Engineer: The target is immunity protein 51 of a polymorphic toxin system from Hyphomicrobiales, possibly one domain of it: MSRYTITLLKGERTDDEAVIGFDPPLRTFFLQGFDTDDDFGSPEIWLGTLLEEFPTLEGVIEAARRQGYEVRGLERADMIALLAEAGHDYEPSIAEKLGFIL

The starting design is an 89-residue minibinder: SKMMNLVKKMLKKMIKYVEKLYKKSKGKKKAKAKLVLKLLYTFEKLIDGLTDKEARDAFIVLVAQALQIFDDDPKVFKNLKKFPKPFSQ

The two are predicted to dock like this:
Amino acid sequence: MSRYTITLLKGERTDDEAVIGFDPPLRTFFLQGFDTDDDFGSPEIWLGTLLEEFPTLEGVIEAARRQGYEVRGLERADMIALLAEAGHDYEPSIAEKLGFIL
Amino acid sequence: SKMMNLVKKMLKKMIKYVEKLYKKSKGKKKAKAKLVLKLLYTFEKLIDGLTDKEARDAFIVLVAQALQIFDDDPKVFKNLKKFPKPFSQ
């Protein structure tokens, strides 16, 4: 799993420690931000938790925008590295091969 | 290993949560919980034969399946997201 630090904006709020990445077991881009003060530090926004949910970087960014979040600070080099990682052919996980997928 | 112990810990916690959900639920929600428990128990039986990477990846996928099964129940969906959180670091 690759993680790149980004800035998320929601209205006047800013999270400079948000992350965007690619999750190979789920074959999805993911995005997390605005960690809360609960016992788990749960993020207010967490996209990319379902199998193949966001196959494109644009898809996860647009999903964040639809919820009122703007993504900033994804530098060109990080974008290139992220897209290269997502472009690999990933084999199904052992869970998929064993039929845990319904 | 530390990774395997973490996977087993989160698996045990998830089993406890879904068992309580099963006991308290009726109708479609109870059927969904029963299905997820069947997957969890099957994984529990197989996990000792897996590498750390296989166990971690399989648990992540299994939680994603549970999330898909409960995608129409926002409270359960939100609670299920807690189980893969240690692996998102």

Where do they meet?

Analyst: Binder helices 2 and 3 gather around a hydrophobic stretch near the target's end, particularly Phe100. Helix 3 also covers target Pro25, Leu26 and Leu50, while helix 4 lies against target Trp46 and the loop from Phe40 to Pro43. All structures and changes in binding here are predicted, not measured.

Engineer: With that design as the baseline, give me the expected outcome of valine in place of Leu46 and glutamine in place of Ala58.

Analyst: Binding is likely impaired. Binder Leu46 only grazes target Leu98 and Phe100, while Ala58 sits against target Ala95. The mutant has no reliable pose. Glutamine may crowd that close fit, but neither swap can be blamed alone.

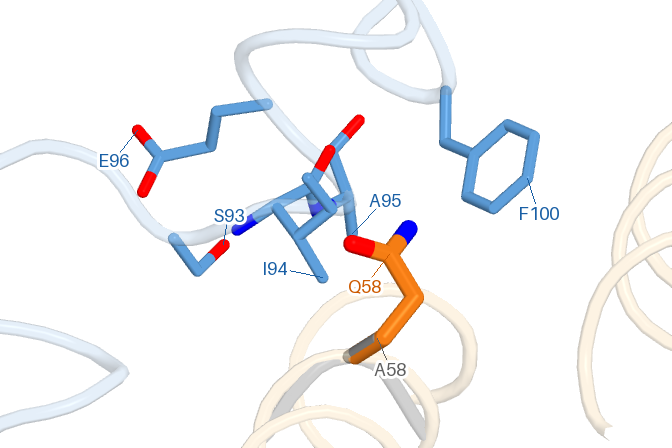
Glutamine in place of Ala58, overlaid on the baseline pose near target Ala95, with the old side chain gray, the new one orange and target residues blue. These views use one predicted model apiece and draw its polar contacts as dashes; the description keeps to bonds found in a majority of the models.

Engineer: How would you describe the impact of methionine in place of Gln65 and asparagine in place of Lys81?

Analyst: Negative, most likely. Binder Gln65 rests on target Ile101, and Lys81 hydrogen-bonds to the backbone of target Trp46 while touching Thr49. The mutant's placement is uncertain. Asparagine may be too short to make that bond, though the methionine could also contribute.

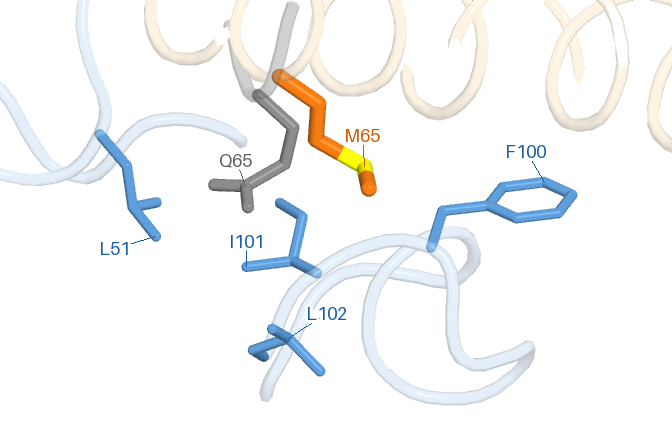
Methionine in place of Gln65, with target Leu51, Phe100, Ile101 and Leu102.

Engineer: How does the mutant with lysine in place of Leu62 and aspartate in place of Gln65 compare in affinity?

Analyst: It is predicted to fall short of the baseline. These helix 3 positions originally touch target Phe100 and Ile101, respectively. No dependable pose emerges, but burying charges against such greasy side chains would plausibly be costly.

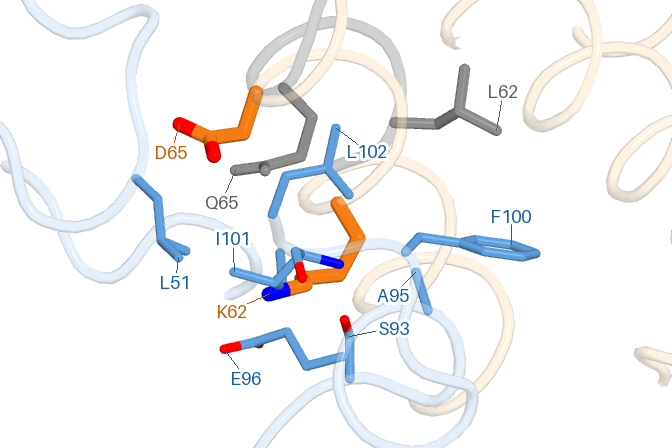
Lysine in place of Leu62 and aspartate in place of Gln65, overlaid on the baseline pose near target Phe100 and Ile101.

Engineer: Is lysine in place of Leu39, with isoleucine in place of Ser88, worth synthesizing for tighter binding?

Analyst: No, it is expected to bind worse. Binder Leu39 helps cover target Phe100, and Ser88 hydrogen-bonds to target Gln32 beside Trp46. The new contacts are unresolved. Lysine brings charge to a nonpolar patch and isoleucine lacks serine's hydroxyl, so either could hurt.

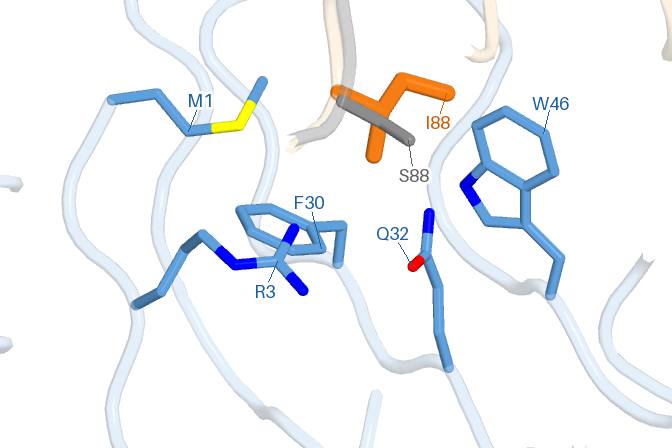
Isoleucine in place of Ser88, overlaid on the baseline pose near target Arg3, Gln32 and Trp46.

Engineer: Report the expected outcome of phenylalanine in place of Asp57.

Analyst: Likely impaired relative to the baseline. Binder Asp57, in helix 3, lies against target Pro25, and the mutant cannot be placed with confidence. Aromatic rings often stack well on proline, but this spot may prefer something smaller or more polar.

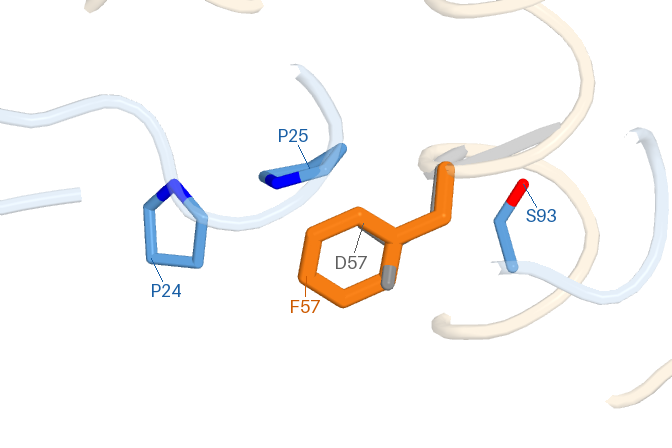
Phenylalanine in place of Asp57, overlaid on the baseline pose near target Pro24, Pro25 and Ser93.

Engineer: What is the impact of isoleucine in place of Lys81 on its own?

Analyst: Most likely negative. There is no trustworthy pose, but isoleucine's side chain cannot hydrogen-bond to the backbone of target Trp46. Together with the earlier asparagine mutant, this suggests that the position needs both reach and a polar tip.

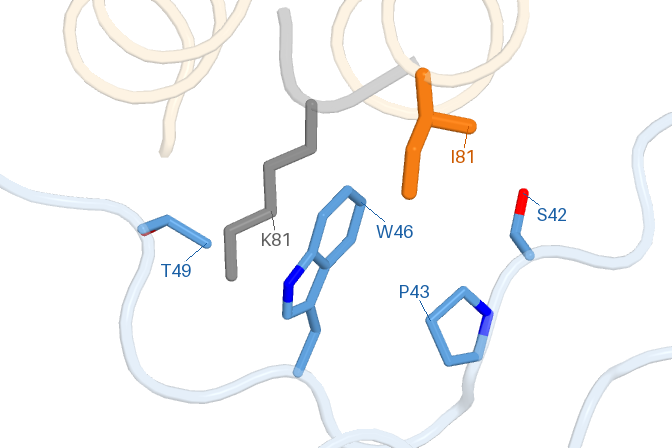
Isoleucine in place of Lys81, with target Ser42, Pro43, Trp46 and Thr49.

Engineer: How does methionine in place of Leu46, with phenylalanine in place of the binder's Leu50, compare with the baseline?

Analyst: It is predicted to outperform it, and becomes the new baseline. Binder Met46 settles against target Phe100, which leucine only brushes. In the binder's loop, Phe50 keeps leucine's contact with target Ile94 and adds Leu98. Fuller coverage of this hydrophobic patch probably helps, although the credit belongs to the pair.

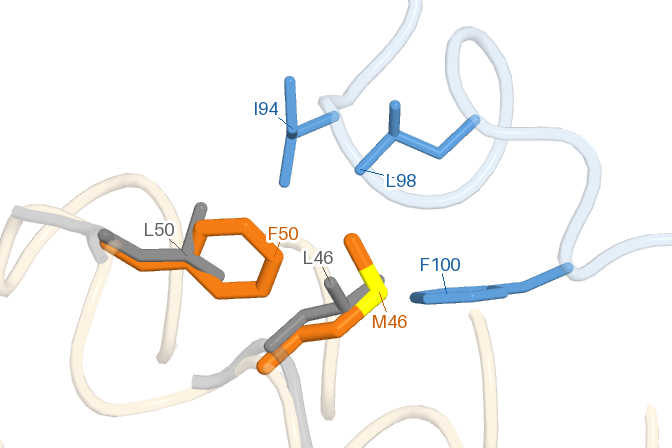
Methionine in place of Leu46 and phenylalanine in place of binder Leu50, with target Ile94, Leu98 and Phe100.

Engineer: Is lysine in place of Met46 worth making?

Analyst: No, predicted binding is far worse. The methionine leans on target Phe100, whereas the lysine mutant finds no convincing pose. Both side chains are long and flexible, so the likely trouble is a charge in a hydrophobic cluster. Met46 stays.

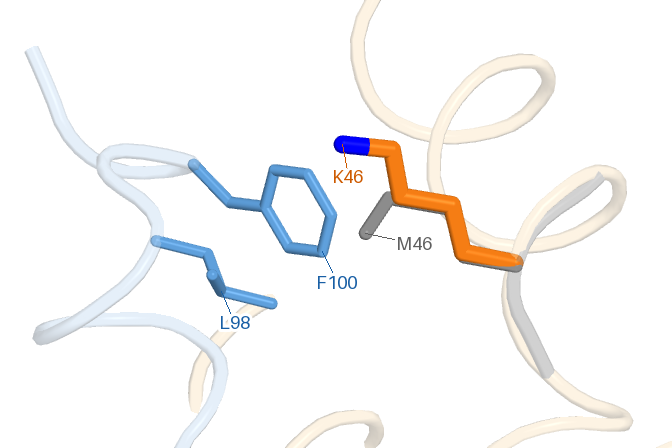
Lysine in place of Met46, overlaid on the baseline pose near target Leu98 and Phe100.

Engineer: Give me the expected outcome of lysine in place of Asp71.

Analyst: Likely improved, and the swap joins the baseline. Asp71, in a binder loop, has no lasting contact with the target, but Lys71 reaches target Leu50. Lysine's long hydrocarbon stem may cover the leucine while its charged tip stays in water.

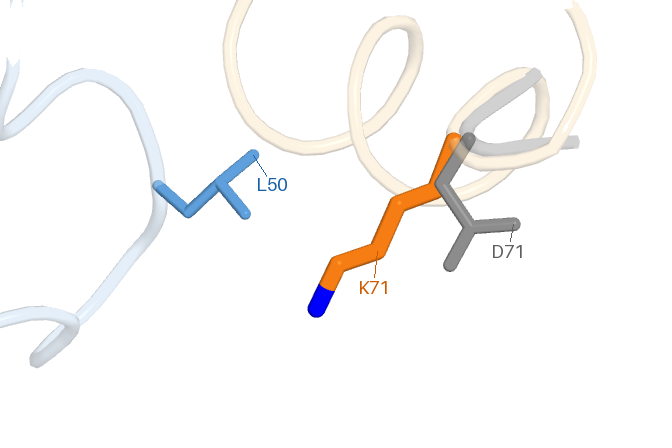
Lysine in place of Asp71, with target Leu50.

Engineer: How would you describe the effect of valine in place of Leu39?

Analyst: Negative, most likely. Binder Leu39 touches target Phe100, while valine meets Leu102 instead. Elsewhere, binder Leu62 gains target Ala95 and binder Ala64 gains target Leu50, but binder Val61 loses target Ile101 and binder Pro84 loses target Trp46. The shorter side chain seems to shift the packing, with gains that do not repay the losses.

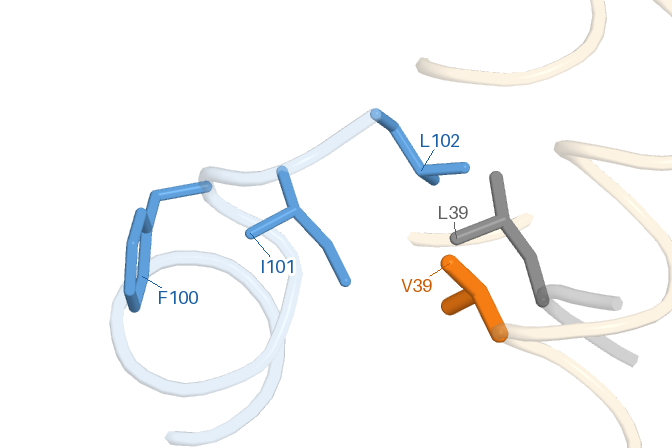
Valine in place of Leu39, with target Phe100, Ile101 and Leu102.

Engineer: How does affinity compare with isoleucine in place of Gln65 and aspartate in place of Gln89?

Analyst: It is predicted to fall far short of the baseline. In the baseline, Gln65 touches target Ile101 and Leu102; isoleucine meets Phe100 instead. Binder Val61 also loses target Ile101, and Lys71 loses target Leu50. Binder residue 89 only skims target Arg3 either way. The contacts point toward position 65, but that swap is not isolated.

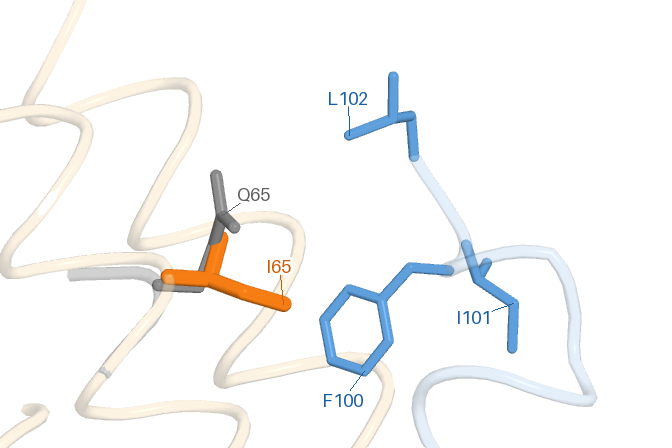
Isoleucine in place of Gln65, with target Phe100, Ile101 and Leu102.

Engineer: Would leucine in place of Asp57, with alanine in place of Val61, be worth synthesizing?

Analyst: No, it is expected to bind far worse. Both original residues touch target Pro25, and Val61 also spans target Ala95 and Ile101. The mutant's arrangement is uncertain. Alanine may leave a hollow between those target segments, and losing the aspartate may add to the cost.

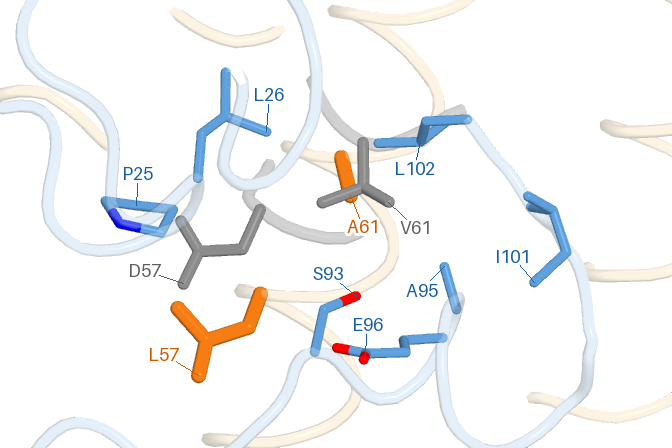
Leucine in place of Asp57 and alanine in place of Val61, with target Pro25, Ala95 and Ile101.

Engineer: Report the expected outcome of glutamate in place of Ile60.

Analyst: Likely comparable to the baseline, which keeps Ile60. The isoleucine covers target Pro25 and Leu26. Glutamate retains Leu26 but sits near the like charge of target Asp23, and binder Gln65 loses target Leu102. These changes look unfavorable, so the contacts do not explain the tolerance.

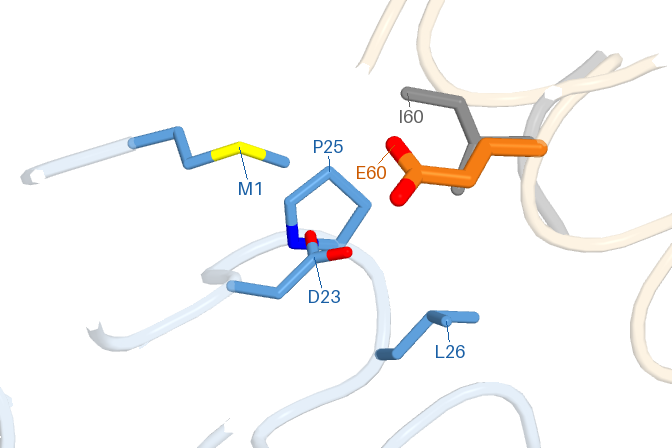
Glutamate in place of Ile60, with target Asp23, Pro25 and Leu26.

Engineer: What impact does leucine in place of Ala58 have?

Analyst: Strongly negative, most likely. The alanine's methyl group sits against target Ala95, and with leucine no credible pose emerges. There is probably too little room for a larger side chain, which also fits the earlier glutamine mutant.

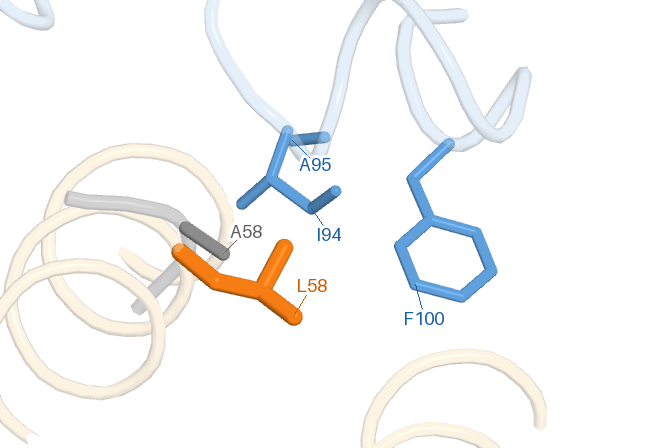
Leucine in place of Ala58, with target Ile94, Ala95 and Phe100.

Engineer: How does valine in place of Leu67 compare with the baseline?

Analyst: Its predicted affinity falls far short. Binder Leu67, in helix 3, rests on target Thr49 and Leu50, while the mutant's contacts cannot be assigned reliably. Valine is shorter and less suited to a helix, so reach or helix stability may suffer.

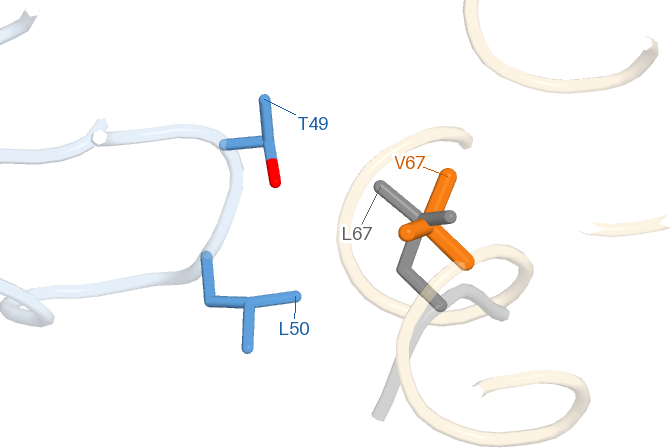
Valine in place of Leu67, with target Thr49 and Leu50.

Engineer: Is tyrosine in place of Lys85 worth making for tighter binding?

Analyst: Yes, predicted binding is far better, and the swap is kept. In the baseline, Lys85 of helix 4 touches target Pro43 and Trp46. Tyrosine keeps both, and also lies against target Gly41 and hydrogen-bonds to its backbone. The ring probably gives proline and tryptophan a broad face to rest on while the hydroxyl anchors the loop.

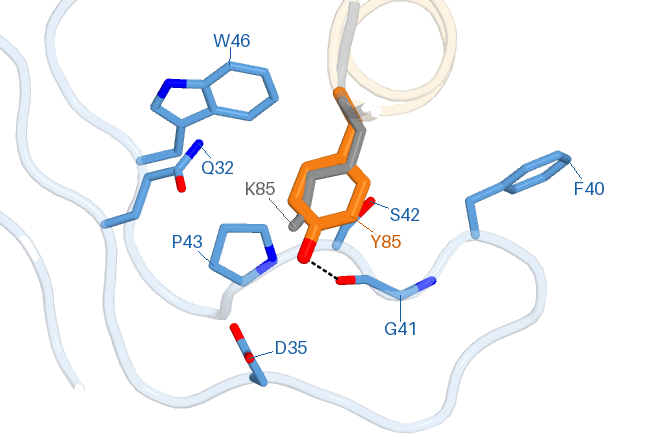
Tyrosine in place of Lys85, with target Gly41, Pro43 and Trp46.

Engineer: Which design ranks best overall?

Analyst: The one carrying Met46, Phe50, Lys71 and Tyr85, which has a confidently modelled interface and is predicted to bind far better than the start: SKMMNLVKKMLKKMIKYVEKLYKKSKGKKKAKAKLVLKLLYTFEKMIDGFTDKEARDAFIVLVAQALQIFKDDPKVFKNLKKFPYPFSQ

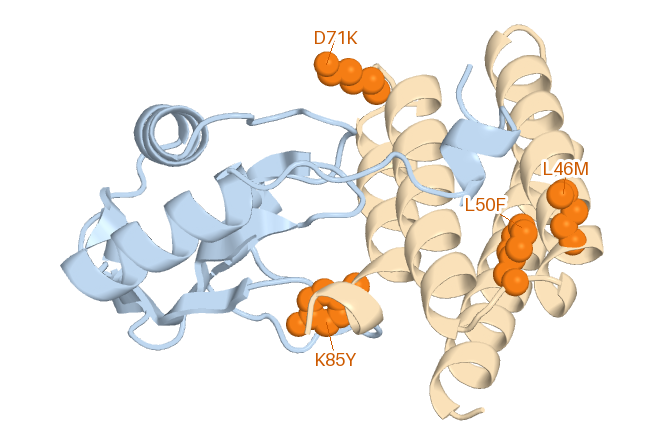
The whole final complex, with the target pale blue, the binder pale orange and the side chains that differ from the start as orange spheres.

Engineer: What does this target want from a binder?

Analyst: The predictions favor a hydrophobic cradle for target Phe100, built from binder Leu39, Thr42, Phe43, Met46 and Leu62, with Phe50 extending it over target Ile94 and Leu98. Along binder helix 3, they favor a tiny residue at 58 and leucine at 67. Val61 and Gln65 also look worth keeping, though that evidence comes from paired swaps.

Elsewhere on the binder, they favor a long side chain at 71 to reach target Leu50, a long hydrogen-bond donor at 81 for the backbone of target Trp46, and an aromatic ring with a hydroxyl at 85 for target Gly41, Pro43 and Trp46. Binder Ser88 supplies a polar partner for target Gln32.

They argue against charge in the cradle, bulk at 58, large hydrophobic residues at 57, and shortening the leucines at 39 or 67. Position 60 tolerates glutamate, but with no predicted gain.